# Nanobody design against a ParE-like toxin

The target is a ParE-like toxin domain-containing protein from Enterobacterales, or possibly one domain of it.

Target sequence: MLIVTSHANENVINRSFSMLSEYYDGKKVYQVIKPKHYLSIHVSLRWRLLSKDKGHRWVLMTHERYNKQIKF

Starting nanobody (VHH) sequence: EVQLVESGGGLVQPGGSLRLSCAASGFTFRILEEGWFRQAPGQEREFVAAISWSDGTTDYSDSAEGRFTISRDNAKNTVYLQMNSLKPEDTGVYFCARGERPSDGPPFDVWGQGTQVTVSS

In silico complex, binder last:
């Protein structure tokens, strides 16, 4: 499930779906963020996908919001 | 891995202009995009501008739109940020960044050391 919390344009949303498709196909497109073991996908320099529940829900957010979110 | 080195920062009066450069050297994976972030004291690093490697499409933060221009010179392996109409709130350390993707792993970012830009009121 993809959740968009910031105003992202169509290109960013399409790239997000493409990266998630690779993830569901079993490709290593993500990084594990310790210590809480969040999953992170680089969509672009500006945009990140973050999952706090081991890949069940993915939140699309800007790099600034992402850096705050991974602290919690 | 690639090394990114920024230059062109300095002290400038409000309304002035600066051109930042980011030279890349060393081994590269597949390049996805290049861009600039900035960080003011006590604040989080924030996005400024990016340019896509494949088609040259640009993206700008709201604060940069209309004032800053990102460009790339592939022959020099260098990315530029032209900053016009500078304001005191543009003060900060400007970081060059590049997104790359290895054939057998996730995309990752490479960061430069940063260059200081000071807009004195």
């Amino acid at each position: 499930m993809l959740i968009v919390t910031s105003h992202a344009n169509e290109n960013v949303i399409n790239r997000s779906f493409s990266m998630l498709s690779e993830y569901y196909d079993g490709k290593k497109v993500y990084q594990v963020i310790k210590p809480k073991h969040y999953l992170s996908i680089h969509v672009s320099l500006r945009w990140r996908l973050l999952s706090k529940d081991k890949g069940h829900r993915w939140v699309l957010m800007t790099h600034e919001r992402y850096n705050k979110q991974i602290k919690f | 891995e690639v090394q990114l080195v920024e230059s062109g920062g300095g002290l400038v009066q409000p309304g002035g202009s600066l051109r930042l450069s980011c030279a890349a050297s060393g081994f590269t994976f597949r390049i996805l995009e290049e861009g600039w972030f900035r960080q003011a004291p006590g604040q989080e690093r924030e996005f400024v501008a990016a340019i896509s490697w494949s088609d040259g499409t640009t993206d700008y933060s709201d604060s940069a739109e209309g004032r800053f221009t990102i460009s790339r010179d592939n022959a020099k392996n260098t990315v530029y940020l032209q900053m016009n109409s500078l304001k005191p709130e543009d003060t900060g350390v400007y970081f060059c960044a590049r997104g790359e993707r290895p054939s057998d792993g996730p995309p990752f970012d490479v960061w430069g050391q940063g260059t200081q830009v000071t807009v004195s009121s």

The site centres on the target's H42 to R48 stretch. Binder E33 (CDR1), F37 (framework) and A97 (CDR3) surround target L45, while binder F47 (framework) and D59 (CDR2) meet target R46. CDR3 also reaches target M19, E22, V29 to Q31, H42 and R48, and the framework meets the target's helical region around H63 to K71. Both chains are numbered sequentially, without an antibody scheme.

Every structure and binding effect described here is a computed prediction, not a measurement. Each round applies two changes to the baseline, the best design so far.

## CDR1 and the CDR3 prolines

Round 1. Note on E33→D + P107→A: predicted binding goes down sharply. In the baseline, binder E33 rests on target S44 and L45 and hydrogen-bonds to the L45 backbone. Binder P107 lies against target M19 and H42, with a backbone hydrogen bond to Q31. The variant cannot be placed reliably. The shorter aspartate may fail to reach the loop, but either change could be responsible. The baseline stays.

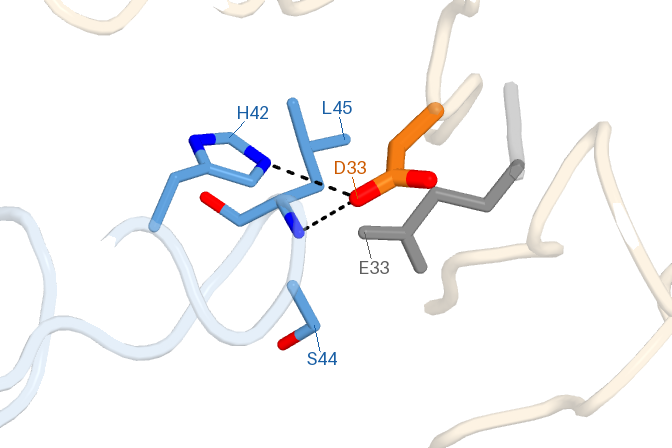
E33→D beside target H42, S44 and L45, with the old side chain gray, the new one orange and target residues blue. In every panel, a dashed line is a polar contact in that particular model; a bond that most other predictions lack is treated as absent in the text.

Round 2. Once P107→L + D109→V is in place, the binder is predicted to hold the target more loosely. Binder L107 keeps target H42 but loses M19 and the Q31 bond. Binder V109, also in CDR3, trades a hydrogen bond to target H42 and a salt bridge with R48 for contact with L45. That new hydrophobic contact apparently does not cover the losses, and both changes are dropped.

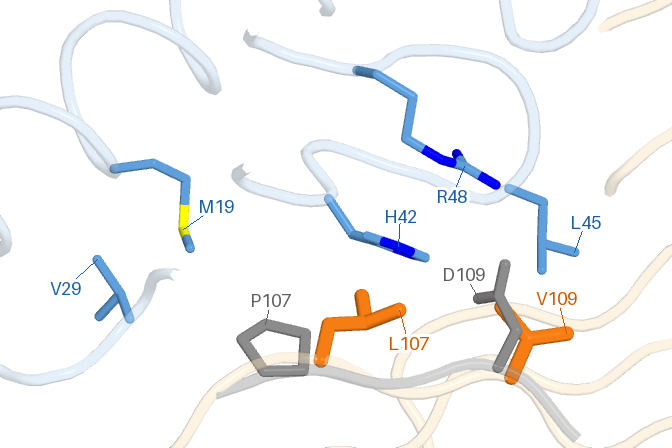
P107→L + D109→V with target M19, H42, L45 and R48.

Round 3. Summary for E33→N + P106→M: a large predicted setback. Binder P106 normally sits against target V29, Y30 and Q31, but the variant has no dependable modelled position. Asparagine is shorter than glutamate and uncharged, while methionine lacks proline's restraint on the backbone. Either could matter, and neither is kept.

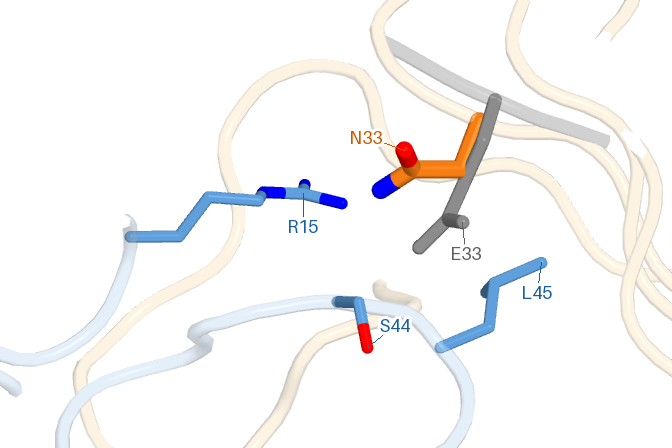
E33→N laid onto the baseline pose, near target R15, S44 and L45.

## CDR3 along target E22, V29 and H42

Round 4. Note on R101→K + P107→T: predicted binding stays about level. Binder K101 loses the arginine's salt bridge with target E22. Binder T107 keeps target H42 and the Q31 bond but leaves M19, while framework E46 gains contact with target E64. The losses seem tolerable or offset, and the baseline is unchanged.

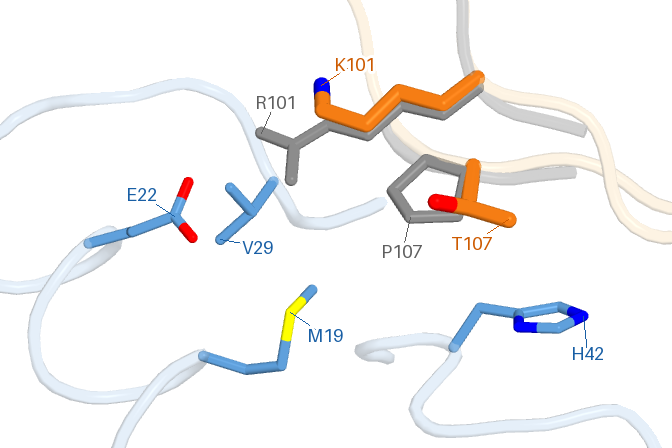
R101→K + P107→T with target M19, E22, V29 and H42.

Round 5. With E34→D + D109→I, the binder is expected to bind more tightly. Binder position 34 in CDR1 only grazes target L45 either way. Binder I109 gives up the polar links to target H42 and R48 and settles against H42 and L45. Binder P107 leaves target H42, and binder E46 gains target E64. Hydrophobic cover from isoleucine is the likelier cause, though it is not isolated. Both changes enter the baseline.

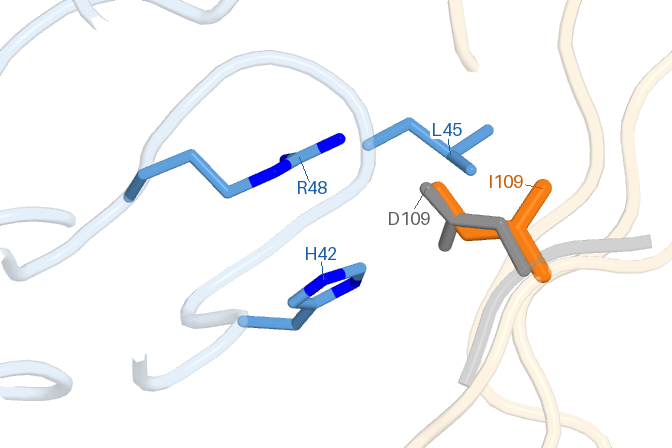
D109→I with target H42, L45 and R48.

Round 6. Summary for F29→S + P106→L: a predicted setback. Binder position 29 in CDR1 has no lasting target contact in either form. Binder L106 keeps target V29 and Y30 but loses Q31. Its neighbour P107 regains target H42 but loses M19 and the Q31 bond, suggesting that the proline at 106 helps position the loop. The pair is discarded.

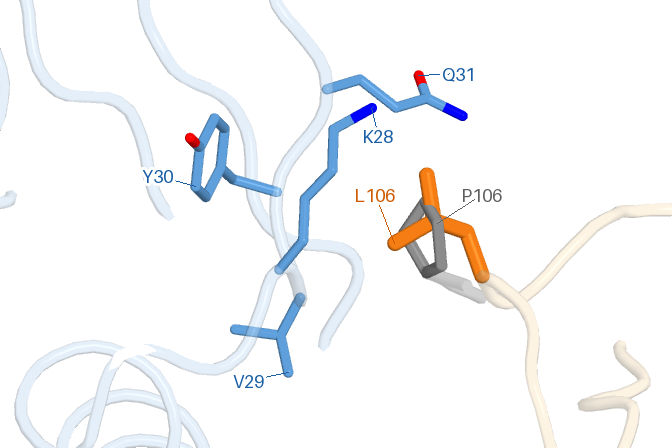
P106→L with target K28, V29, Y30 and Q31.

Round 7. Note on S54→K + P106→L: predicted binding goes down. Binder position 54 in CDR2 makes no stable contact before or after. This time binder L106 keeps the proline's partners, yet binder A97, R101 and P107 lose target L45, E22 and M19 respectively. The change shared with round 6 is the natural suspect, perhaps acting through loop shape. The baseline stands.

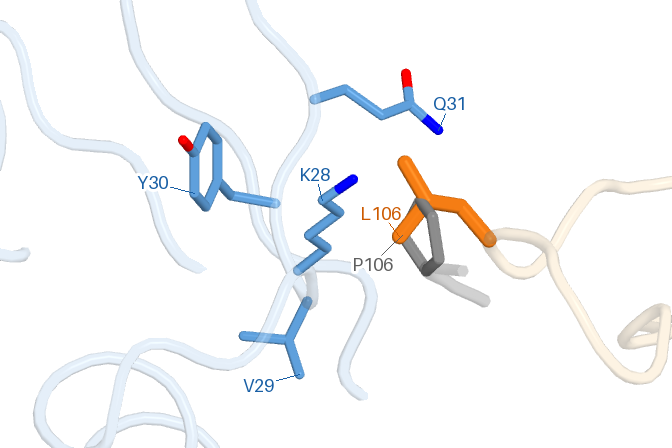
P106→L beside target K28 to Q31.

## Around target L45 and R46

Round 8. Once D59→G + I109→M is made, the binder is predicted to bind far more loosely. Glycine removes binder D59's salt bridge with target R46, and flexible methionine replaces the branched side chain lying on target H42 and L45. No reliable complex emerges, so contacts cannot separate the effects. Neither change is carried forward.

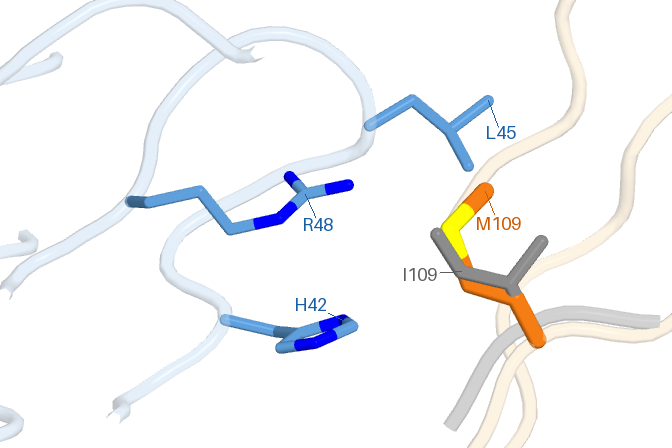
I109→M laid onto the baseline pose, near target H42, L45 and R48.

Round 9. Summary for G105→L + P107→E: a large predicted setback. Binder position 105 in CDR3 only brushes target K28 in both designs. Binder E107 touches target H42 but loses M19 and the Q31 bond, and binder P106 comes off target Y30 and Q31. A charge may suit the surface by target M19 poorly, or the loop may need glycine's flexibility. Both changes are dropped.

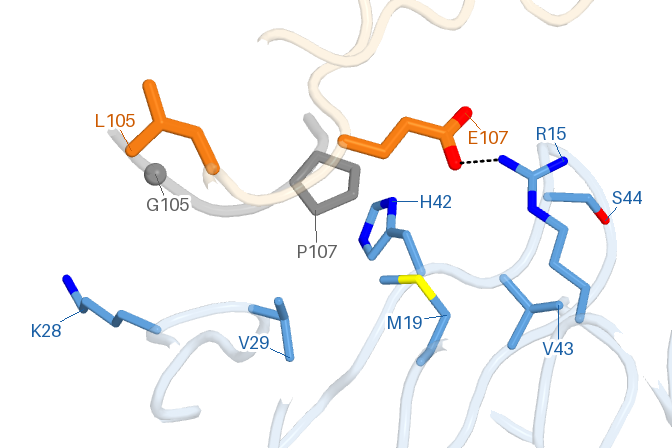
G105→L + P107→E with target M19, K28, V29 and H42.

Round 10. Note on E33→Y + G105→Q: predicted binding falls steeply. The variant has no trustworthy placement. A bulky tyrosine may be unable to copy binder E33's fit against target S44 and L45, although the glycine near target K28 is also lost again. The baseline stays.

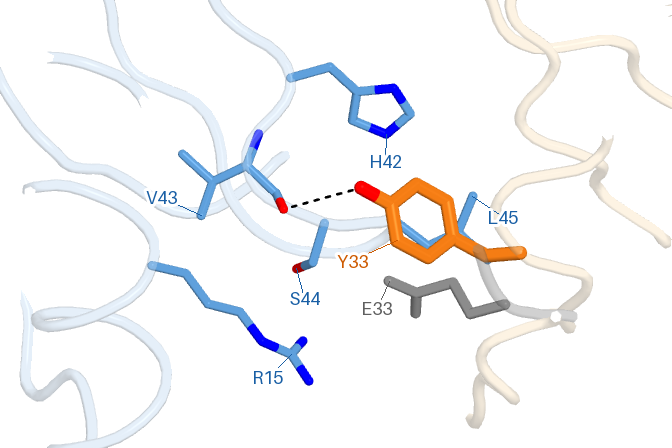
E33→Y with target R15 and H42 to L45.

Round 11. With G99→L + F108→L in CDR3, the binder is predicted to grip the target more tightly. Binder G99 hardly reaches target L45, whereas L99 lies against target H42, S44 and L45. Binder position 108 stays at the fringe of target Q31. Framework F47 gains target L45, while binder P107 loses its bond to target Q31. Leucine at 99 plausibly fills space that glycine leaves empty. Both changes join the baseline.

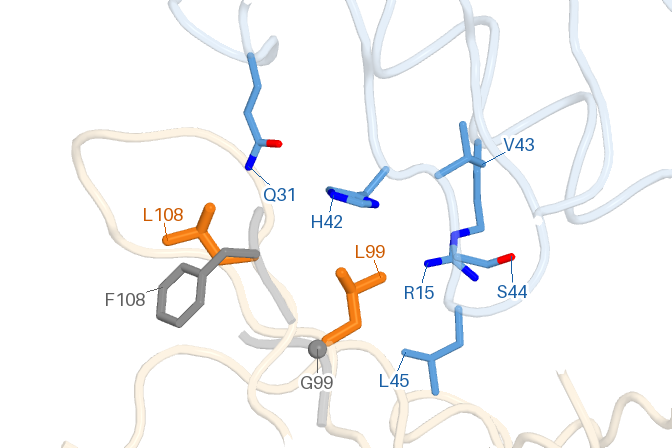
G99→L + F108→L with target Q31, H42, S44 and L45.

## CDR3 between target M19 and H42

Round 12. Summary for F29→S + P107→Q: a predicted improvement. Binder position 29 still has no lasting contact. Binder Q107 keeps target M19, bonds through its own backbone to H42, and hydrogen-bonds to the backbone of target H42 and V43. Unlike proline, glutamine offers a backbone NH and a neutral side-chain amide. That probably outweighs binder L99 leaving target H42 and binder P106 leaving target Y30. The variant becomes the baseline.

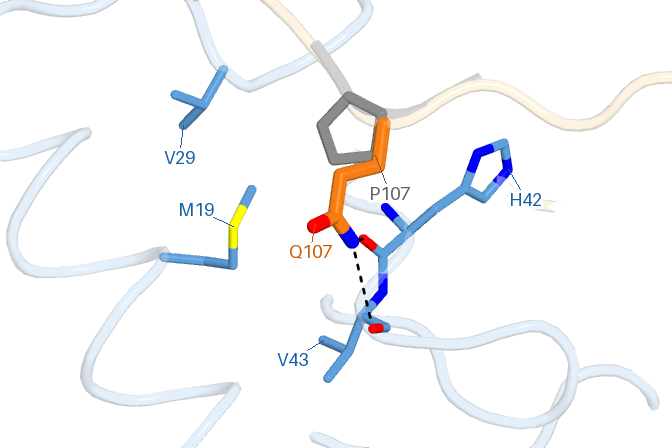
P107→Q with target M19, V29, H42 and V43.

Round 13. Note on R101→S + D104→V: predicted binding goes down. Binder S101 loses the salt bridge with target E22, and binder V104 loses a faint touch on target K27 and V29. Binder Q107 also loses its bond to target V43. Since round 4 tolerates losing the same bridge, that alone may not explain the result. The pair is set aside.

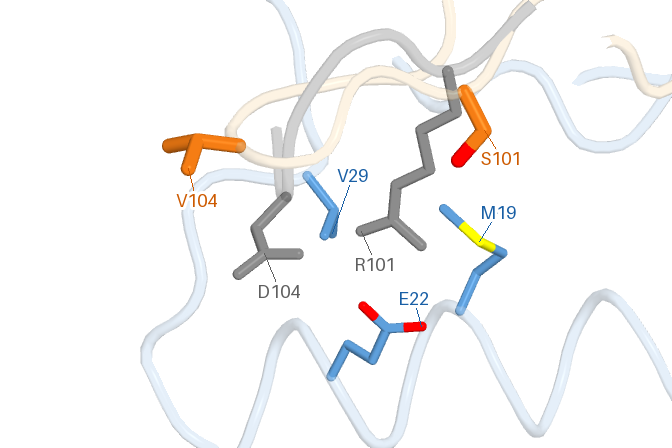
R101→S + D104→V with target M19, E22 and V29.

## The CDR1 and CDR2 side of the site

Round 14. Once E33→N + P106→Q is in place, the binder is expected to bind much more loosely. In this baseline, binder E33 also forms a salt bridge with target R15. Neutral asparagine loses it while keeping the contacts with target S44 and L45. Binder Q106 leaves target V29 and Q31 and merely skims K28. The binder shifts, losing backbone bonds from its F47 to target E64 and from its Q107 to target H42. Either change may drive this, and neither is kept.

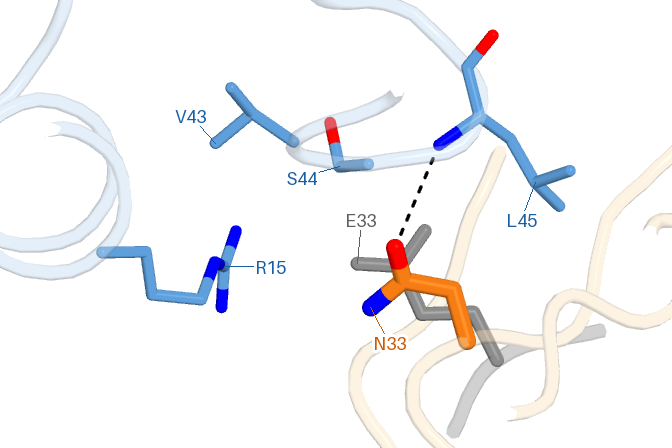
E33→N with target R15, V43, S44 and L45.

Round 15. Summary for D59→Y + R101→K: a predicted setback. Binder Y59 gives up the salt bridge with target R46 for glancing contact with N9 and N11, and binder K101 again misses target E22. Binder F47 and A97 come away from target L45. Because R101→K is part of a neutral pair in round 4, the lost aspartate seems the likelier cause. The baseline holds.

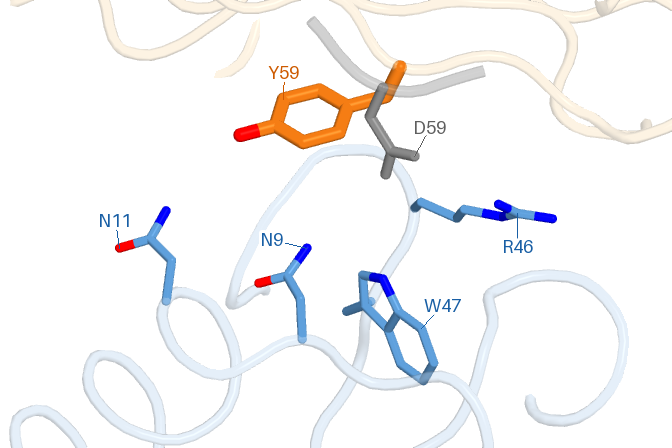
D59→Y with target N9, N11, R46 and W47.

Round 16. Note on G35→I + P106→Y: predicted binding drops sharply. Binder G35 in CDR1 lies just within reach of target L45, where isoleucine could crowd its neighbours. Tyrosine replaces the binder proline resting on target V29 and Q31. The modelled complex is too uncertain to show which matters, and both changes are discarded.

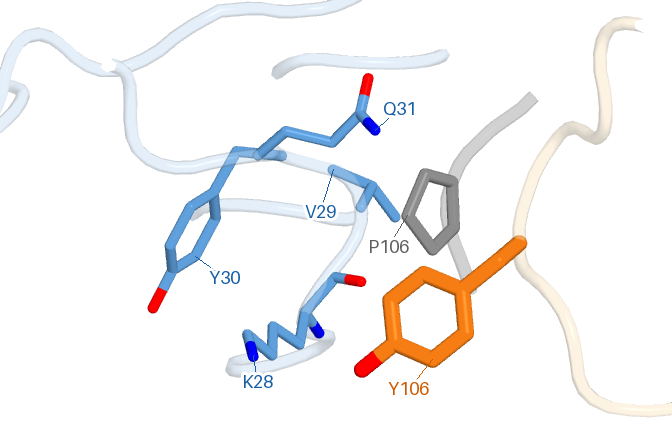
P106→Y laid onto the baseline pose, near target K28 to Q31.

## CDR3 over target H42 and L45

Round 17. With L99→N + L108→H, the binder is predicted to hold on far more loosely. Binder N99 keeps target L45 but loses S44, and binder H108 only grazes target Q31. Binder E33 loses target R15, while binder Q107 loses its backbone bond to target H42 and its bond to V43. More polar residues here may unsettle the packing that supports those links. The baseline stays.

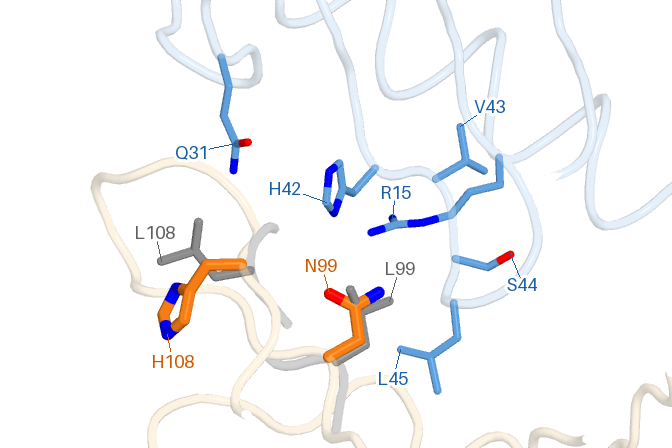
L99→N + L108→H with target R15, Q31 and H42 to L45.

Round 18. Summary for L108→F + I109→D: a predicted setback. Both changes restore starting residues, and binder position 108 remains peripheral. Binder D109 recovers its hydrogen bond to target H42 and salt bridge with R48, but isoleucine's packing is gone. Binder F47 and A50 also leave target L45, and binder Q107's backbone bond moves from target H42 to Q31. As in round 5, hydrophobic cover appears worth more than the charge pair. Neither change is kept.

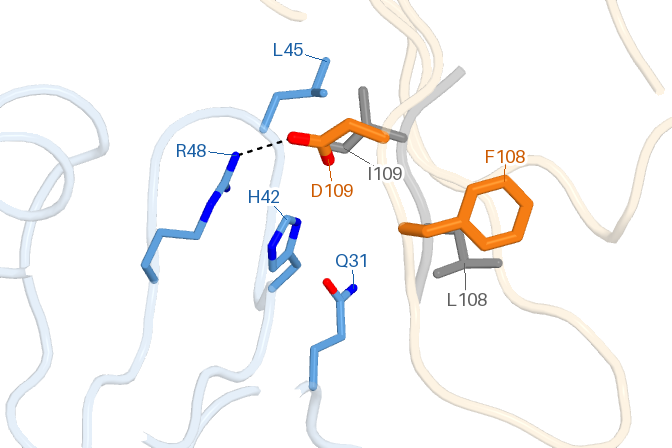
L108→F + I109→D with target Q31, H42, L45 and R48.

## The whole interface

The best design comes from round 12 and carries F29→S + E34→D + G99→L + P107→Q + F108→L + D109→I. Its predicted binding is far better than the starting design's, and its interface is modelled with confidence.

Final sequence: EVQLVESGGGLVQPGGSLRLSCAASGFTSRILEDGWFRQAPGQEREFVAAISWSDGTTDYSDSAEGRFTISRDNAKNTVYLQMNSLKPEDTGVYFCARLERPSDGPQLIVWGQGTQVTVSS

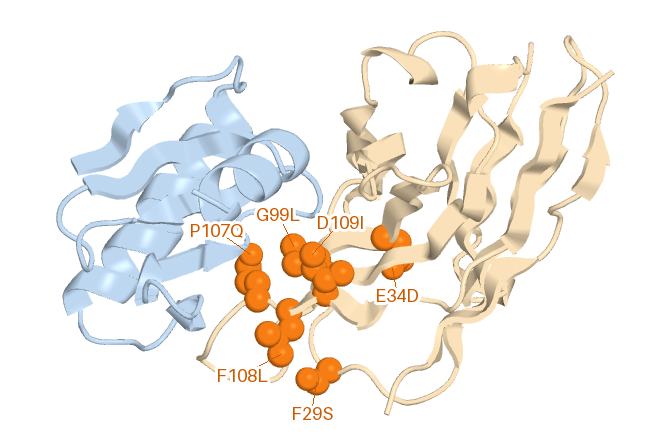
The final complex, with the target pale blue, the binder pale orange and side chains that differ from the start as orange spheres.

The predictions favor a hydrophobic enclosure for target L45, built from binder F37, F47, A50, A97, L99 and I109. Beside it, they favor glutamine at binder 107, which touches target M19 while bonding to the backbone of H42 and V43, and proline at binder 106, against target V29 and Q31.

Around this centre, binder E33, E44, D59 and R101 pair with opposite charges on target R15, K71, R46 and E22 respectively. Support is strongest for binder E33 and D59, mixed for R101 and untested for E44. The backbones of binder R45, F47 and Y60 add hydrogen bonds to target H63, E64 and R46. Binder S29, D34 and L108 make little or no contact and may simply be passengers.

Because changes come in pairs, preferences at single positions remain inferences. With that limit, the predictions favor leaving binder E33, D59, G105 and P106 alone, since every variant replacing one of them fares worse. They also favor avoiding a bulky residue at binder 35, polar replacements at 99 and 108, and a negative charge at 107 or 109, even where it offers a salt bridge.